Q: The site on this DeoR family transcriptional regulator centres on a proline at the start of a helix, with a leucine beside it. How does the starting minibinder meet it?

Target: MHESERYLLILSVLREKPVATVKELVALTKSSEATIRRDISVLHQRTKLRKIRGGVEALHPPTMGLSGRPFTYNSNFNIEKKRAIAEAAVALCEDNEAIIINGGTTTFQMVHFLANRRMQVFTNSLPIADHLLNNSKNMVVVPGGTIYREQNIILSPFENDGSKHFSARKMFMGAQGVSTLGIMEVDPLVIQAEEKLINQADDLIVLVDSDKFARRSSLVLCPLTRAATIITDDGIKDETRDMIEQSGVNLIVVSPHSVDTDKSADTDKSVDGEKSDEA

Starting binder: SELERLIAEYERLRPQIEARLRELREELEEPVQFDVKFGGLPIPMVVYPDDEETDEQDPAMLGRLIEFARQSVEWARHAVEFAETELAALQRI

A: That is the target's Pro188, next to Leu189. The binder, built from three helices and two strands, surrounds the proline with Phe38, Ile43, Met61, Leu65 and Phe82, while its second strand forms backbone hydrogen bonds with the target's Ser218 and Val220. All structures and outcomes here are computational predictions, plausible but not measured in any experiment.

Q: What happens on mutating the binder's Gln33 to Glu, in the first strand?

A: The modelled interface deteriorates sharply. Gln33 only grazes the target's Val220, yet the mutant cannot be placed reliably on the target. Glutamate adds a negative charge at nearly the same size, but the contacts do not explain so large an effect.

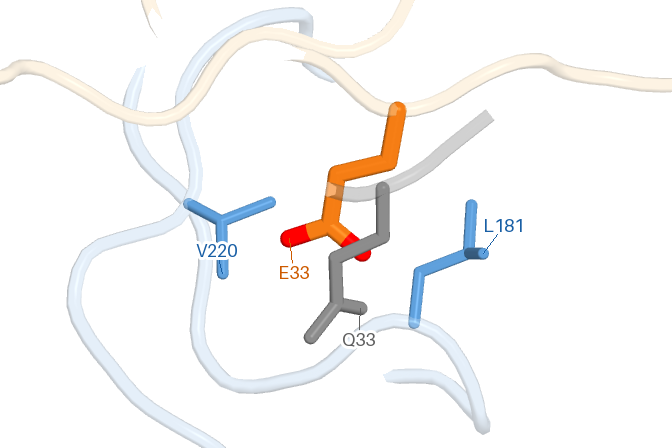
Gln33 to Glu, with the old side chain in gray, the new one in orange, and the target's Leu181 and Val220 in blue. Dashes in these pictures mark polar contacts in a single prediction; the text follows the consensus of the predictions, so the two can differ.

Q: And Phe68 to Ile, in the second helix?

A: That is a large predicted loss. Phe68 rests against the target's Tyr148 and Leu189, and with isoleucine no dependable binding mode emerges. A shorter, branched side chain probably cannot cover the same surface as the ring.

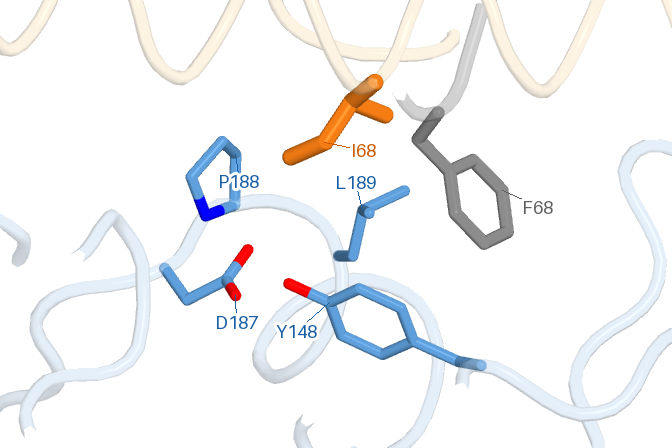
Phe68 to Ile, laid onto the parent's pose, by the target's Tyr148, Pro188 and Leu189.

Q: What about Tyr48 to Glu, in the loop after the second strand?

A: The mutant is far inferior by the score. Tyr48 lies against the target's Leu181, Arg216 and Ser217 and hydrogen-bonds to the Ser217 backbone. Glutamate might seem a partner for Arg216, but the complex becomes uncertain, suggesting that charge cannot replace the ring and its hydroxyl.

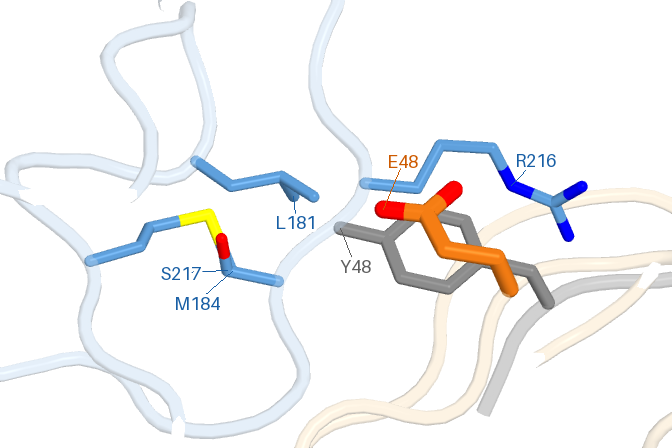
Tyr48 to Glu, laid onto the parent's pose, near the target's Leu181, Arg216 and Ser217.

Q: How does His78 to Phe fare, in the third helix?

A: The modelled interface improves, and this mutant becomes the parent sequence. Histidine only brushes the target's Pro157, whereas phenylalanine settles against it, although the binder's Glu56 loses contact with the target's Arg216. Aromatic faces pair well with proline rings, which may explain the gain.

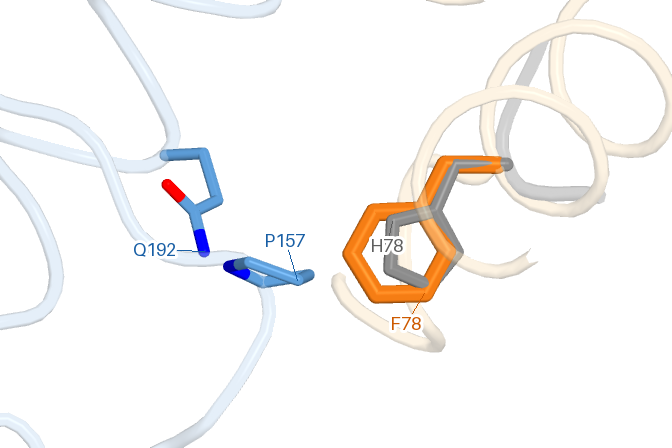
His78 to Phe, beside the target's Pro157 and Gln192.

Q: In the same helix, what does Trp75 to Arg do?

A: It brings a large predicted loss. Trp75 spans the target's Leu155, Ser156, Pro157, Leu189 and Gln192, and the arginine mutant has no trustworthy placement. A flexible, charged chain is presumably a poor substitute for a broad ring on this largely nonpolar patch.

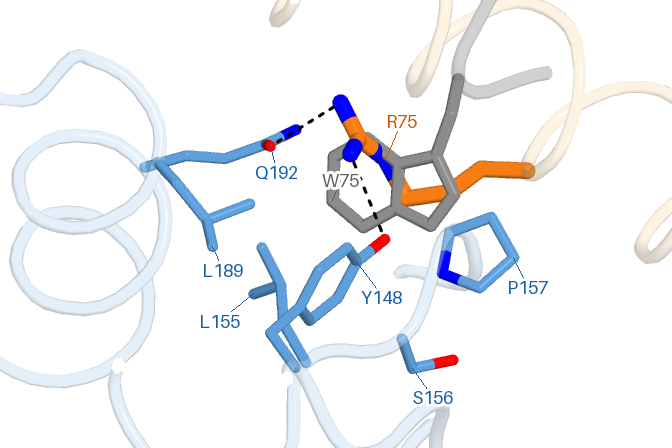
Trp75 to Arg, among the target's Leu155, Pro157, Leu189 and Gln192.

Q: And Phe38 to Asp, in the first strand?

A: The modelled interface deteriorates severely. Phe38 covers the target's Pro188, Leu189 and Gln192 at the heart of the site. With aspartate the binder's position becomes unreliable, probably because a small charged group cannot fill the space and is costly to bury.

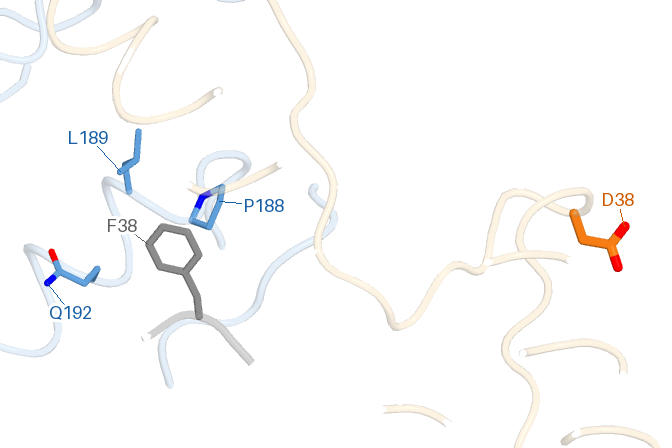
Phe38 to Asp, laid onto the parent's pose, by the target's Pro188, Leu189 and Gln192.

Q: What comes of Tyr48 to Ile?

A: It is inferior by the score. Isoleucine keeps contact with the target's Arg216 but gives up Leu181 and Ser217, including the hydrogen bond. The binder's Val46 also leaves Leu181, and its Arg64 leaves the target's Leu66. Nonpolar bulk seems to do only part of tyrosine's job.

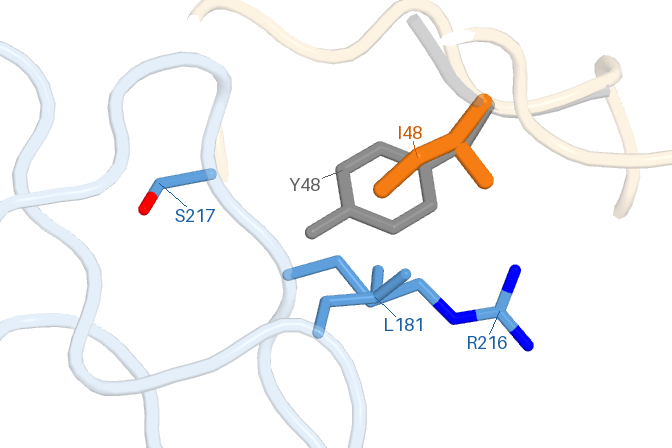
Tyr48 to Ile, with the parent laid onto the new pose, near the target's Leu181, Arg216 and Ser217.

Q: How about Leu65 to Ile, in the second helix?

A: The two are level by the score, so the parent sequence stays. Leucine touches the target's Pro188 and Leu189, isoleucine only Pro188. The binder shifts, bringing its Met61 onto the target's Val186 while its Arg64 stops packing against the target's Leu66 and Glu150. These changes may offset one another.

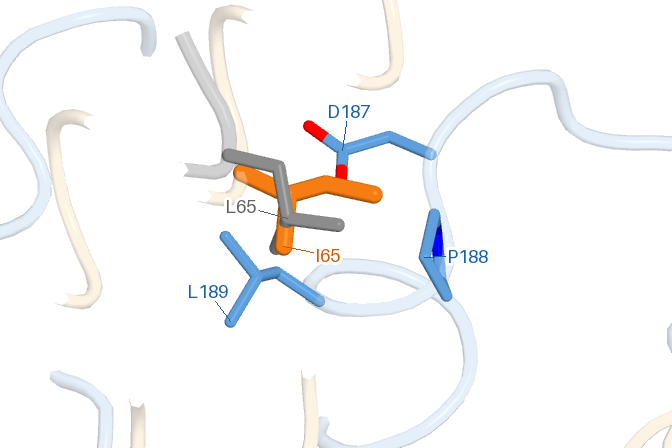
Leu65 to Ile, with the parent laid onto the new pose, by the target's Pro188 and Leu189.

Q: What does Tyr48 to Glu do now that the parent sequence carries Phe78?

A: Again the predicted loss is large. Tyrosine's packing and its hydrogen bond to the target's Ser217 give way to an uncertain complex, so Phe78 evidently does not compensate.

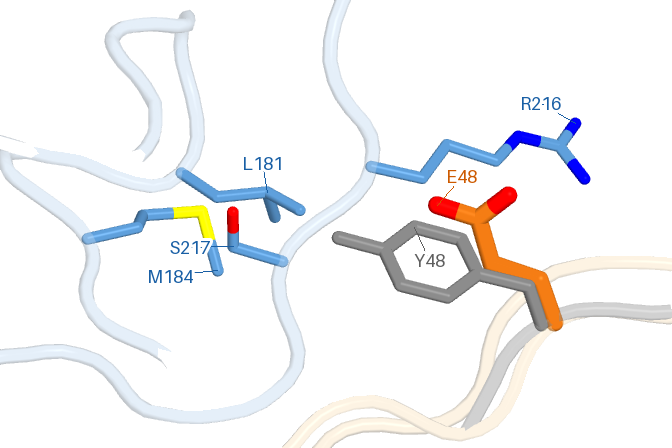
Tyr48 to Glu, laid onto the Phe78 parent's pose, near the target's Leu181, Arg216 and Ser217.

Q: And Arg64 to Met, in the second helix?

A: The modelled interface holds steady, and the mutation is not kept. Arginine touches the target's Leu66 and forms a salt bridge with Glu150, while methionine simply lies against Glu150. The charge pair apparently adds little.

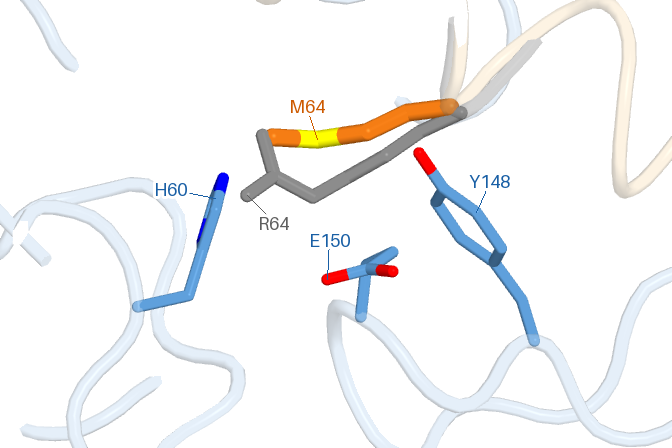
Arg64 to Met, with the parent laid onto the new pose, near the target's His60, Tyr148 and Glu150.

Q: What is the result of Trp75 to Ser?

A: This mutant is far inferior by the score. Serine is much too small to reach from the target's Leu155 and Pro157 across to Leu189, and no convincing arrangement remains. Together with the arginine result, this points to a need for tryptophan's broad surface.

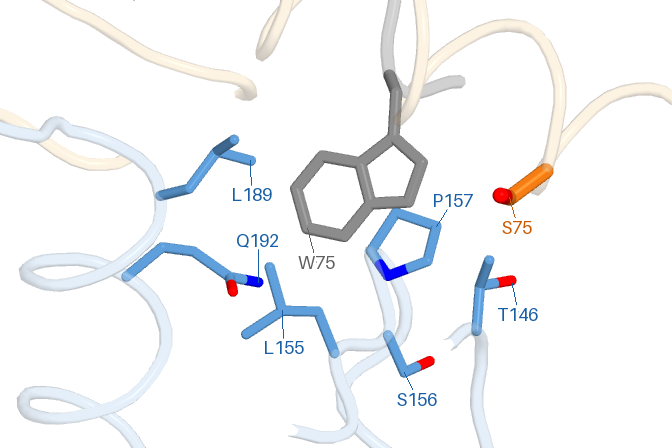
Trp75 to Ser, laid onto the parent's pose, among the target's Leu155, Pro157, Leu189 and Gln192.

Q: How does Met61 to Tyr compare, in the second helix?

A: There is no clear predicted gain or loss, and methionine stays. Tyrosine retains contact with the target's Pro188 but not Asp187. The binder's Arg64 and Phe82 also part from the target's Leu66 and Leu219, respectively. The ring appears to fit without helping.

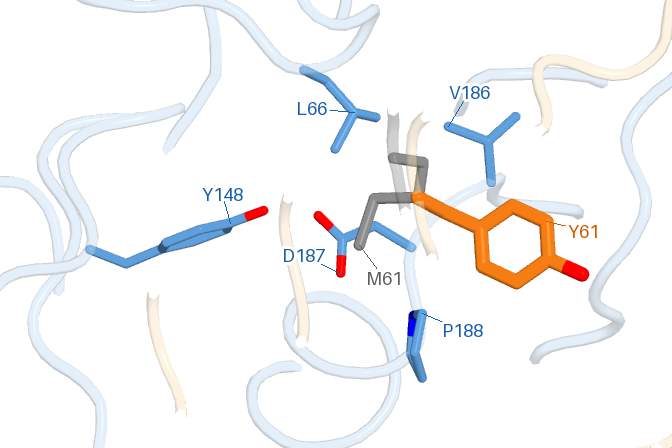
Met61 to Tyr, by the target's Val186, Asp187 and Pro188.

Q: And Tyr48 to Pro?

A: The modelled interface deteriorates greatly, leaving the binder without a reliable position. Proline lacks tyrosine's reach toward the target's Leu181 and Arg216, has no hydroxyl to offer Ser217, and may also distort the loop.

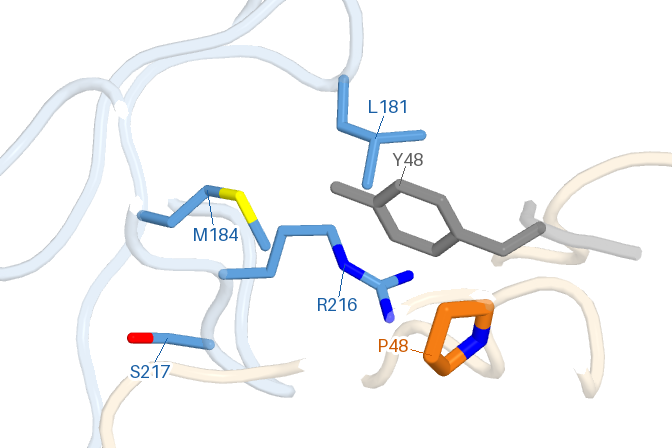
Tyr48 to Pro, near the target's Leu181, Arg216 and Ser217.

Q: What about Pro59 to Val, in the second helix?

A: That is a predicted gain, and Val59 joins Phe78 in the parent sequence. Proline makes no lasting contact, whereas valine nestles against the target's Ile52 and Arg53. The binder shifts, and its Glu18 gains a backbone hydrogen bond with Arg53. Its Arg14 forms a salt bridge with the target's Glu57, though it also nears the target's like-charged Arg50. The benefit could come from the new contacts, from relieving a helix of proline, or both.

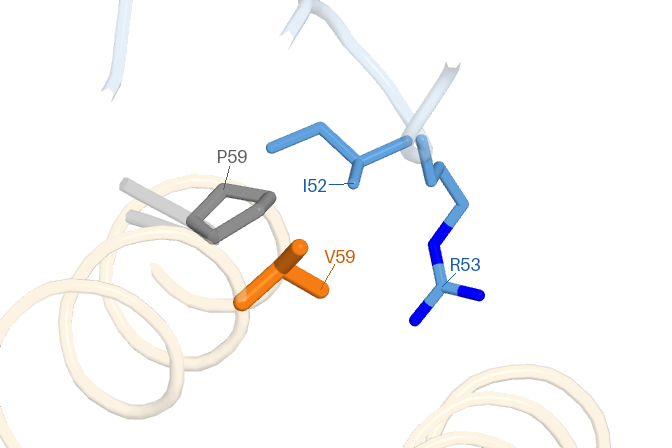
Pro59 to Val, with the parent laid onto the new pose, beside the target's Ile52 and Arg53.

Q: What does Met61 to Arg do?

A: It ties by the score and is not carried forward. Arginine keeps the target's Pro188 but loses Val186. Meanwhile the binder's Gln57 hydrogen-bonds to the backbone of the target's Arg216, and its Phe82 regains the target's Leu219. Position 61 seems to accept quite different large side chains.

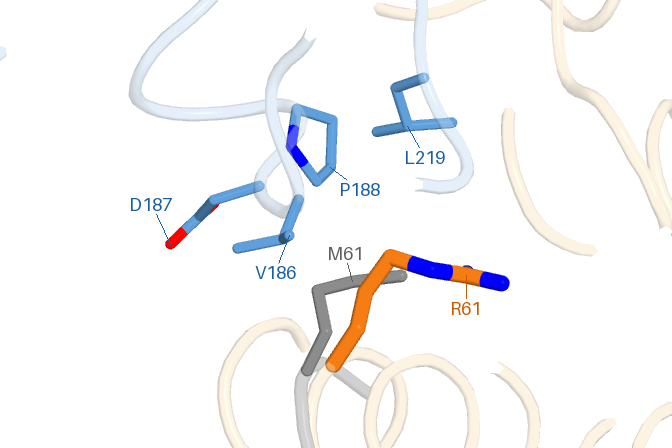
Met61 to Arg, by the target's Val186, Pro188 and Leu219.

Q: And Pro44 to Val, in the second strand?

A: The modelled interface is about as good as before, so proline remains. Both residues touch the target's Val220 and share a backbone hydrogen bond with it, which probably explains the tolerance. The binder's Gln57 and Met61 slip off the target's Val186 at no evident cost.

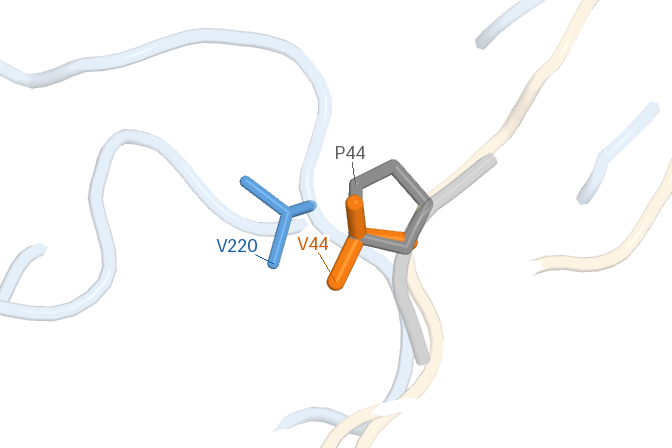
Pro44 to Val, beside the target's Val220.

Q: How does Arg22 to Asp fare, in the first helix?

A: The prediction is essentially unchanged, and the parent sequence stands. Arg22 lies against the target's like-charged Arg53, while aspartate makes no consistent contact. Any relief from repulsion may be cancelled as the binder's Arg14 loses its salt bridge and its Glu18 loses its hydrogen bond.

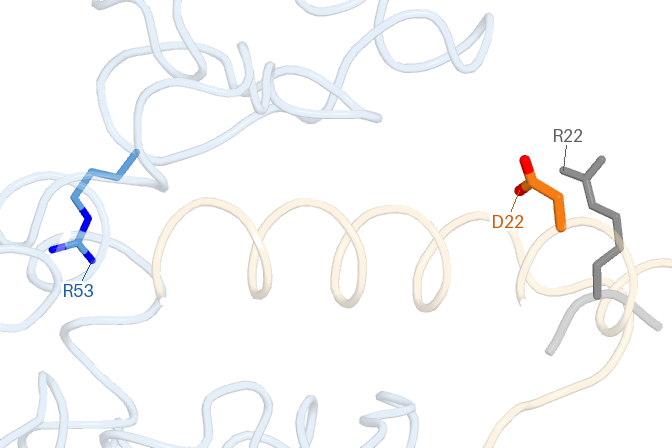
Arg22 to Asp, near the target's Arg53.

Q: Which design comes out best overall?

A: The one carrying His78 to Phe and Pro59 to Val. It is far superior to the start by the score, and its interface is predicted with confidence.

Its sequence is: SELERLIAEYERLRPQIEARLRELREELEEPVQFDVKFGGLPIPMVVYPDDEETDEQDVAMLGRLIEFARQSVEWARFAVEFAETELAALQRI

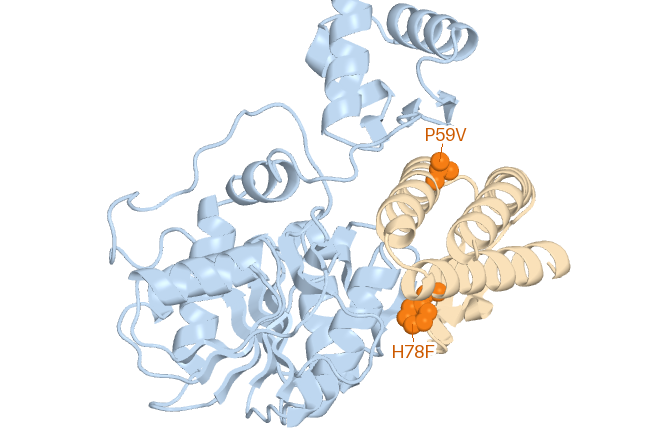
The whole final complex, with the target in pale blue, the binder in pale orange, and the binder's Val59 and Phe78 side chains as orange spheres.

Q: So what does this target want from a binder?

A: The predictions favor aromatic side chains on its nonpolar patches: Phe38 over the target's Pro188 and Leu189, Phe68 against its Tyr148 and Leu189, and Trp75 between its Pro157 loop and Leu189. They also favor Tyr48, which both packs and hydrogen-bonds around the target's Leu181, Arg216 and Ser217. Alongside these, the binder's second strand pairs with the backbone of the target's Ser218 and Val220. The predicted gains come from nonpolar residues at positions that previously made little contact: Phe78 on the target's Pro157, and Val59 on its Ile52 and Arg53.

Binder positions 22, 44, 61, 64 and 65 tolerate the mutations tried, without benefit. The predictions argue against trading the rings at 38, 48, 68 and 75 for charged or smaller side chains, even nonpolar isoleucine at 48 or 68. They also favor keeping Gln33 over glutamate, despite how little of the target it touches.